Scientist: Which surface of the target, NADH-quinone oxidoreductase subunit E, does this 86-residue minibinder cover?

The target sequence is: MDTKITSFIFDKKNLNLAEDIVKKYPPHGKRSAILPLLDLAQRQNGGWLSIPAIEYVANMLGMPYIRAYEVATFYTMFNLKPVGKYHIQVCTTTPCWLRGSSDIIKTCEKKLGIKEKEVTKDQKFSLIEIECLGACINAPVVQINDDYYEDLTQEKMENIIDKLQND

The starting binder is: GRRERRERMFAEIEEAILTVKLPPEFERKVLRIARKYGMGKETQQNLLRKSLIAWNKLRRGMSLEEVMEEFRRFKRRFMEIEERVF

Backbone model:
């Protein structure tokens, strides 16, 4: 039965952070805190938003679940399916493609033994292609969680993966 | 009001999708437009991502009508969410 694992609550650290976030907004505007709160929930939940996590944030802000769900699906920063501990996002927008992002994707697939939209068996890595995240000037660009890696070559990408595999 | 300013913001972004030829120039212009209209950091990035998708599809040969229809669906969602949530 899945019912025992369908709940979500912020841990003590994140509850304190969530309270600080909400305090930054006036009472009539506290719904605007939904973006940072969903981000915090995503971080606590292994890098993705489950339905219970979205419900929890909606309840904190006094909004219907469907409104919070609309935000979670609308903003590209949110992952609605499980990801690896290191979620590798390779930019394939035209500037990155012209500078070799396809070679970067192939390097990741070969090194990790997975294809795009897959997660490694040890759940340590996931890989996805994305359009640029505002860093096209320094293509090829990859984002791994909060970190941006720019001006990539095949060798640089392999070194990054090796470092994270040994972590 | 607020809705009218959002409509003007999207009109400027749509013009940029149609007229700007170089990727770094396009990126800078969309961010400048979003900041001009007071968008927060997360919204700036979302607007940039979605407009880059449209811009890139045009460069890959997808029809103007299809690309702009898709982008305007995003705009309608944006306006609905601004009204219903924020």
């Amino acid at each position: 039965m899945d019912t025992k694992i369908t709940s979500f609550i912020f841990d003590k650290k994140n509850l304190n952070l969530a309270e600080d976030i909400v305090k930054k907004y006036p009472p009539h505007g506290k719904r605007s805190a939904i973006l940072p709160l969903l981000d915090l929930a995503q971080r606590q939940n292994g890098g993705w938003l489950s339905i219970p996590a979205i419900e929890y944030v909606a309840n904190m802000l006094g909004m219907p679940y469907i409104r919070a769900y609309e935000v979670a699906t609308f903003y590209t920063m949110f992952n609605l399916k499980p990801v690896g501990k290191y979620h590798i996002q390779v930019c394939t927008t035209t500037p990155c493609w012209l500078r070799g992002s396809s070679d970067i994707i192939k390097t990741c697939e070969k090194k990790l033994g997975i294809k795009e939209k897959e997660v490694t068996k040890d759940q340590k890595f996931s890989l996805i292609e994305i359009e640029c995240l505002g860093a096209c000037i320094n293509a090829p660009v990859v984002q791994i969680n909060d970190d941006y890696y720019e001006d990539l070559t095949q060798e640089k990408m392999e070194n990054i993966i090796d470092k994270l595999q040994n972590d | 009001g607020r809705r009218e300013r959002r409509e003007r913001m999207f009109a400027e972004i749509e013009e940029a999708i149609l007229t700007v030829k170089l990727p770094p120039e396009f990126e800078r212009k969309v961010l400048r437009i979003a900041r001009k209209y007071g968008m927060g950091k997360e919204t700036q990035q979302n607007l940039l991502r979605k407009s880059l998708i449209a811009w890139n599809k045009l460069r890959r040969g997808m029809s103007l009508e299809e690309v702009m229809e898709e982008f305007r669906r995003f705009k309608r969602r944006f306006m609905e969410i601004e009204e219903r949530v924020f």

Colleague: It covers a largely nonpolar patch formed by the target's L35, V71 and F74 to M77, bordered by R67 and E70, and extends to the target's loop from E131 to I137 and the region around P95. The binder's third and fourth helices supply most of the contact. Every structure and binding outcome here is computed, with nothing measured in an assay.

Scientist: Following V85D/F86I in the binder, how does binding compare with the start?

Colleague: It is predicted to be far worse. Binder V85 originally rests against target R67 and V71, and F86 against target S32, I34 and L35. The mutant cannot be placed reliably, so its contacts are unknown. Burying a charge or losing the ring could each be costly.

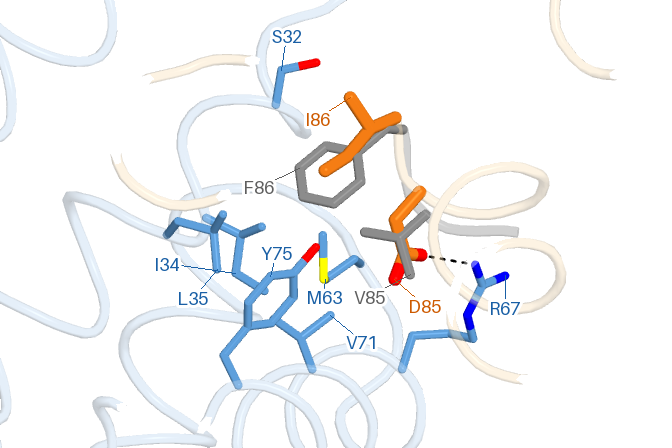
V85D/F86I near target I34, L35, R67 and V71, with old side chains gray, new ones orange and target residues blue. These views use one predicted model apiece and draw its polar contacts as dashes; the text counts only contacts that most of the models share.

Scientist: True or false: N46H/R60H binds about as well as the start.

Colleague: False; it is predicted to bind better, and becomes the best design so far. H46 keeps contact with target Y75, adds target F74, and shifts its backbone hydrogen bond from target T76 to F74. Position 60 exchanges a hydrogen bond to the target's T92 backbone for contact with T94 and P95. Either ring could be responsible.

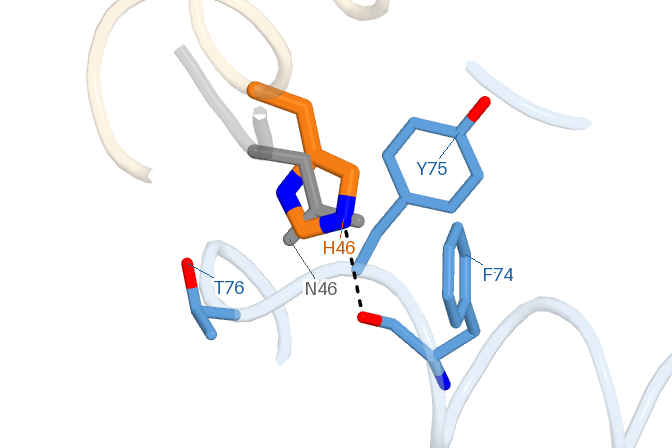
N46H beside target F74, Y75 and T76.

Scientist: Would adding H46F outcompete that design?

Colleague: Yes, it is predicted to, so F46 is carried forward. The ring still lies against target F74 and Y75, although its hydrogen bond disappears, as does the one from binder T43 to Y75. This aromatic patch seems to value nonpolar surface above those bonds.

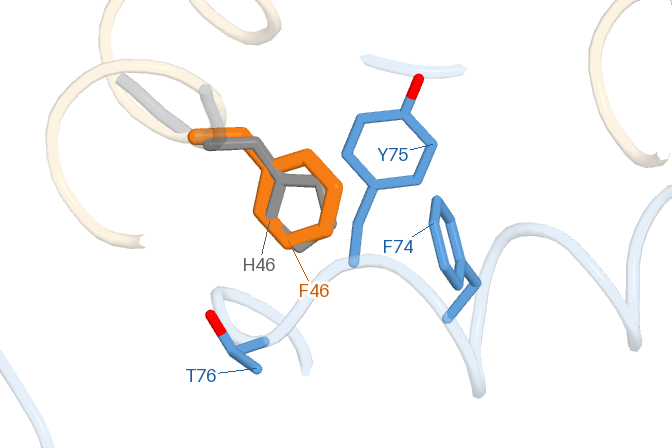
H46F beside target F74, Y75 and T76.

Scientist: Does L48M/R84L strengthen or weaken the complex?

Colleague: Neither, by prediction, so it is not kept. Position 48 hardly reaches the target either way. L84 gives up a salt bridge to target E70 but also escapes the positive charge of target R67, effects that may cancel.

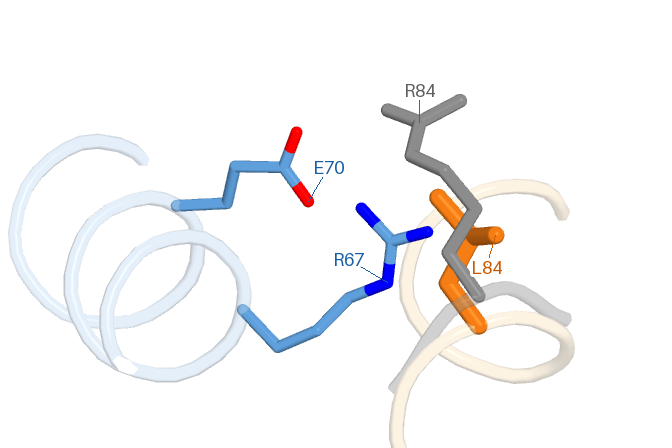
R84L beside target R67 and E70.

Scientist: Is F46V expected to enhance or reduce affinity?

Colleague: It is expected to reduce it sharply. Valine still meets target Y75 but loses target F74, and binder R49 loses a hydrogen bond to target Y148. A short, branched side chain apparently cannot span the patch.

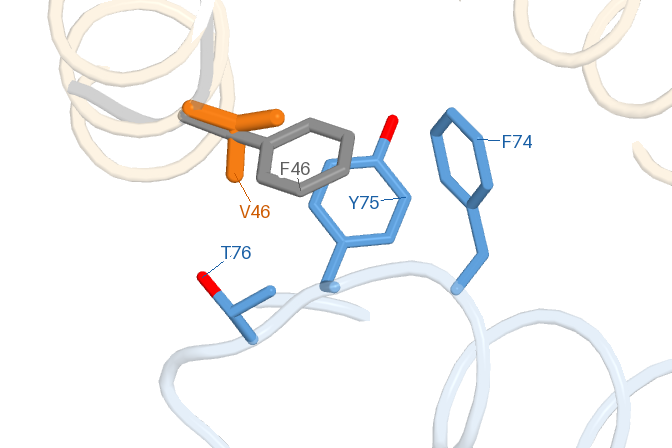
F46V beside target F74, Y75 and T76.

Scientist: What is the outcome of R77M/V85E?

Colleague: A large predicted reduction. Before, binder R77 leans on target F74, and V85 sits among target M63, R67 and V71. Afterward no dependable arrangement emerges. An acid may be unwelcome in that partly nonpolar site, though R77M could contribute.

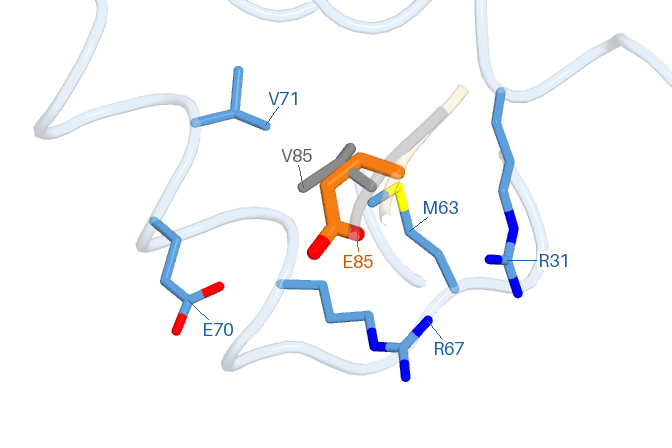
V85E near target M63, R67, E70 and V71.

Scientist: How does F78V/F86T compare with the best design so far?

Colleague: It is modelled to bind far worse. Binder V78 still contacts target F74, but T86 only grazes target S32, where phenylalanine covered R31, S32 and I34. That points toward the lost terminal ring, without separating the mutations.

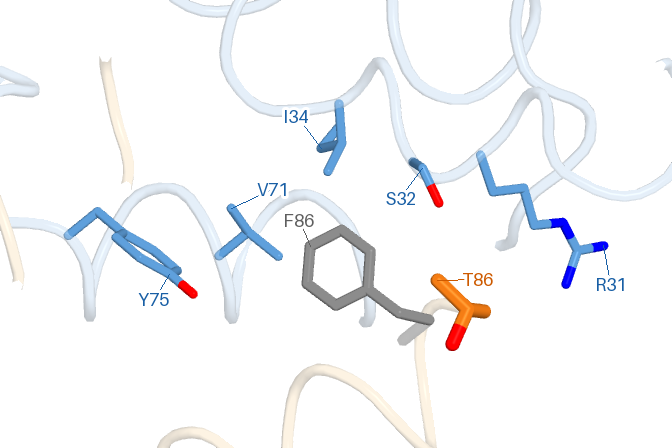
F86T near target R31, S32 and I34.

Scientist: Suppose I claim that E42M/F78H binds about as well as the best design so far.

Colleague: The predictions agree, and it is not adopted. M42 keeps glutamate's contacts with target L35, P36 and M77 and adds the target's D39 and F78. Binder H78 still meets target F74. The added contact brings no evident net gain.

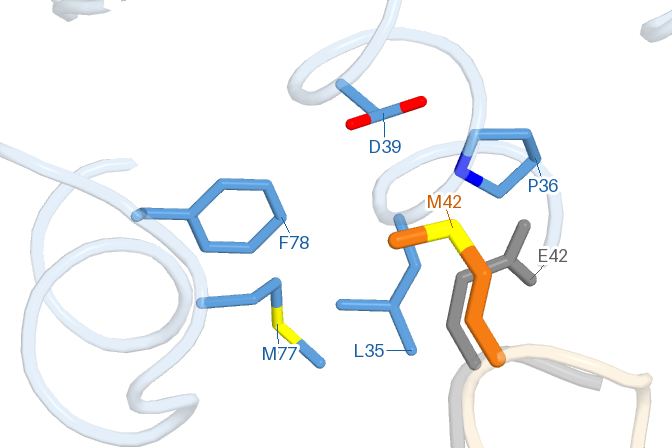
E42M near target L35, P36, D39, M77 and F78.

Scientist: Would E42S/R84Q win a competition for the target?

Colleague: No, it is predicted to lose. S42 leaves target L35 and P36 and scarcely reaches M77, while Q84 keeps target R67 but loses the E70 salt bridge. Since the leucine mutant tolerates losing that bridge, shortening position 42 is the likelier cause.

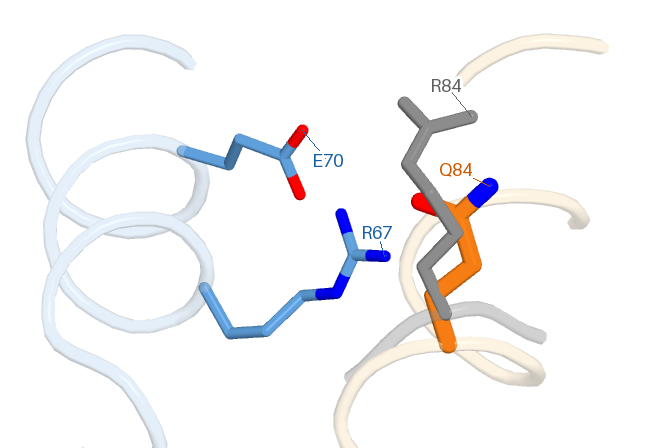
R84Q beside target R67 and E70.

Scientist: Does T43K/R49K make the complex stronger or weaker?

Colleague: Stronger, by prediction, and it becomes the best design so far. K43 lies along target L35 and Y75, which threonine only brushed. K49 stays against target C132 and L133 without arginine's bond to Y148, and binder F86 gains target L35 and V71. Lysine's long hydrocarbon stem may fill space at 43, but the credit belongs to the pair.

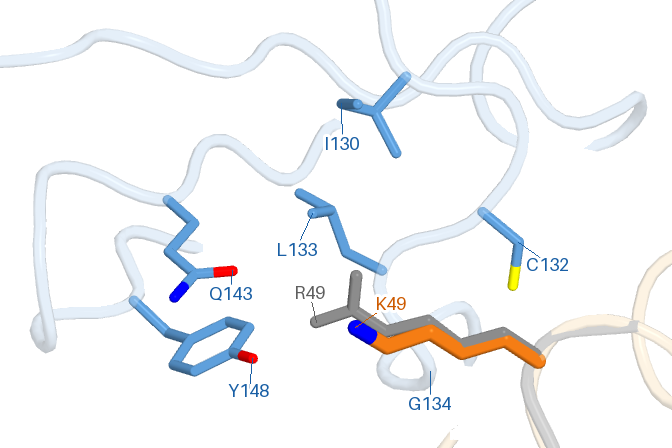
R49K near target C132, L133 and Y148.

Scientist: Should I expect I53K/V85Y to raise or lower affinity?

Colleague: Expect a steep drop. K53 forms a salt bridge with target E131 and Y85 a hydrogen bond with target E70, but position 53 loses target C132. The binder's E42, K49 and F86 also lose target M77, L133 and L35, respectively. The new polar bonds seem to come at the expense of the wider fit.

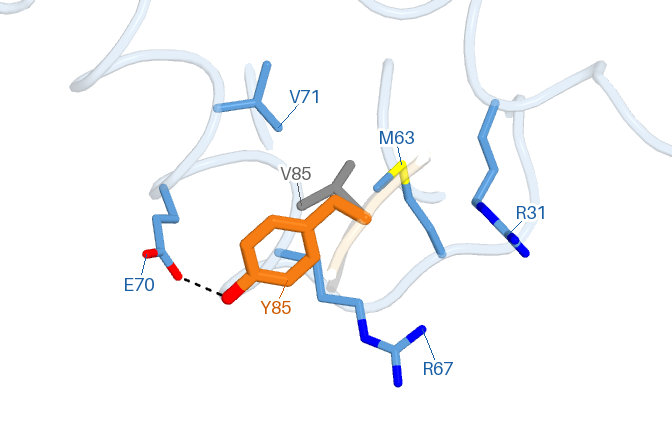
V85Y near target R67, E70 and V71.

Scientist: What comes of N56A/V85I?

Colleague: A predicted reduction in binding. A56 still touches target P95, and I85 target R67 and V71. However, the backbone hydrogen bond from 85 to target R31 disappears, and binder F86 leaves target L35. Even slightly more bulk may displace the binder's tail, though N56A could also matter.

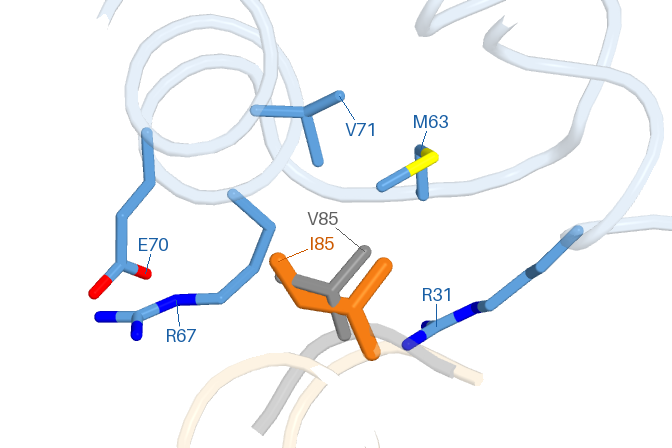
V85I near target R31, R67 and V71.

Scientist: How does the binder fare following L52I/K57N?

Colleague: It is predicted to bind worse than the best design so far. I52 keeps target C132 but loses G134, and N57 gives up lysine's salt bridge to target E131. Either loss could loosen the hold on this loop.

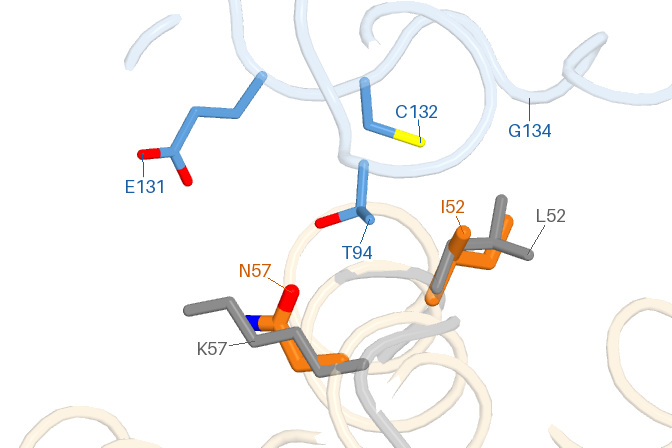
L52I/K57N near target E131, C132 and G134.

Scientist: True or false: F46M/F78Y is about equal to the best design so far.

Colleague: True, as modelled, so F46 and F78 stay in the binder. M46 covers target F74, Y75 and T76 as phenylalanine does, and Y78 retains target F74. Considering valine's result, position 46 seems to need nonpolar reach more than a ring.

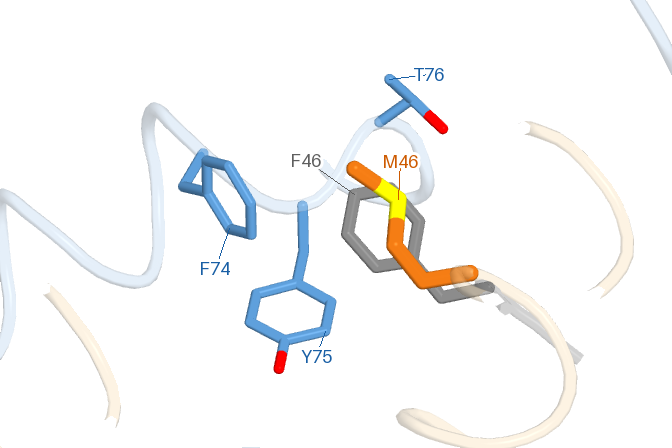
F46M beside target F74, Y75 and T76.

Scientist: Would E27M/H60Y outcompete the best design so far?

Colleague: Probably not; they are predicted to be evenly matched. Position 27 only skims the target near G134 with either side chain, and Y60 meets target T94, P95 and L98 just as histidine does.

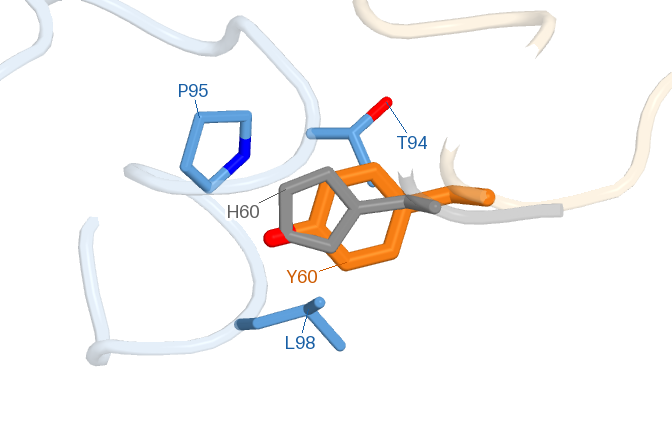
H60Y beside target T94, P95 and L98.

Scientist: Does R84E tighten or loosen the complex?

Colleague: It is predicted to do neither. Arginine pairs with target E70 while sitting near the like charge of R67. Glutamate still touches R67, but now has E70 as its like-charged neighbor. This mixed border appears to favor neither charge.

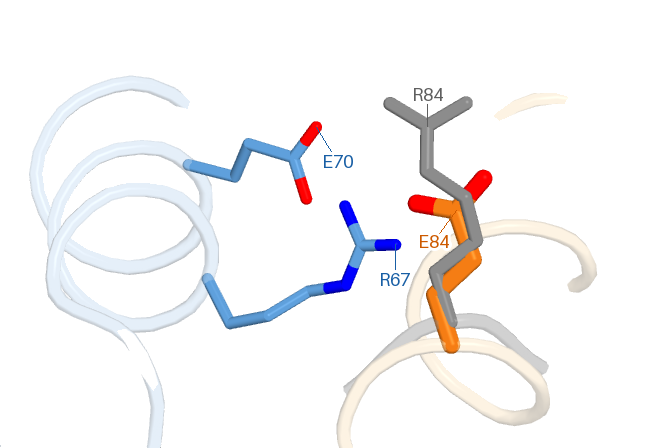
R84E beside target R67 and E70.

Scientist: Is E25T/H60S likely to enhance or reduce affinity?

Colleague: Neither is expected. Position 25 makes no lasting contact, and S60 keeps target T94 while losing P95 and L98. A ring at 60 thus looks dispensable, hinting that position 46 drives the gain from N46H/R60H.

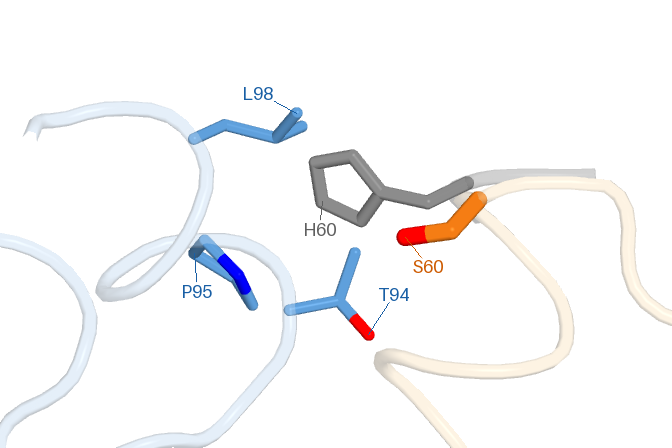
H60S beside target T94, P95 and L98.

Scientist: What is the binding outcome of K49W/F86Q?

Colleague: A large predicted loss. W49 hydrogen-bonds to the target's C132 backbone and touches T76, but leaves L133. Q86 has just a hydrogen bond to target S32 in place of phenylalanine's broad contact. Losing that nonpolar cover is a plausible cause, as is crowding by tryptophan.

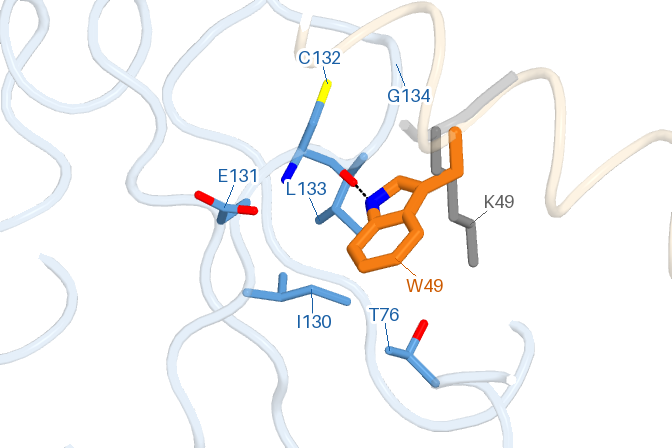
K49W near target T76, C132 and L133.

Scientist: Which design is best overall?

Colleague: The one carrying T43K/N46F/R49K/R60H. It has a confidently modelled interface and is predicted to bind far better than the start.

Its sequence is: GRRERRERMFAEIEEAILTVKLPPEFERKVLRIARKYGMGKEKQQFLLKKSLIAWNKLRHGMSLEEVMEEFRRFKRRFMEIEERVF

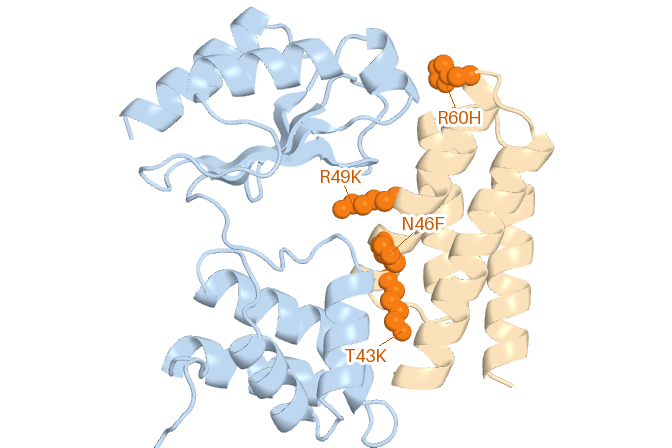
The final complex, with the target pale blue, the binder pale orange and side chains that differ from the start as orange spheres.

Scientist: What does this target want from a binder?

Colleague: The predictions favor nonpolar coverage of the target's F74 and Y75 patch. The clearest case is binder position 46, where phenylalanine or methionine suits and valine falls short. Nearby, they favor a long side chain at 42, and lysines at 43 and 49 as a pair.

They also favor keeping binder V85 and F86 against the target's I34, L35 and V71 region, and L52, I53 and K57 along its E131 loop. Every mutant altering these is predicted to bind worse, although each carries two mutations, so individual roles remain inferred. Binder positions 60 and 84 look permissive.

Avoid acids or extra bulk at 85, smaller or polar replacements at 86, and new hydrogen bonds or salt bridges that sacrifice a close nonpolar fit.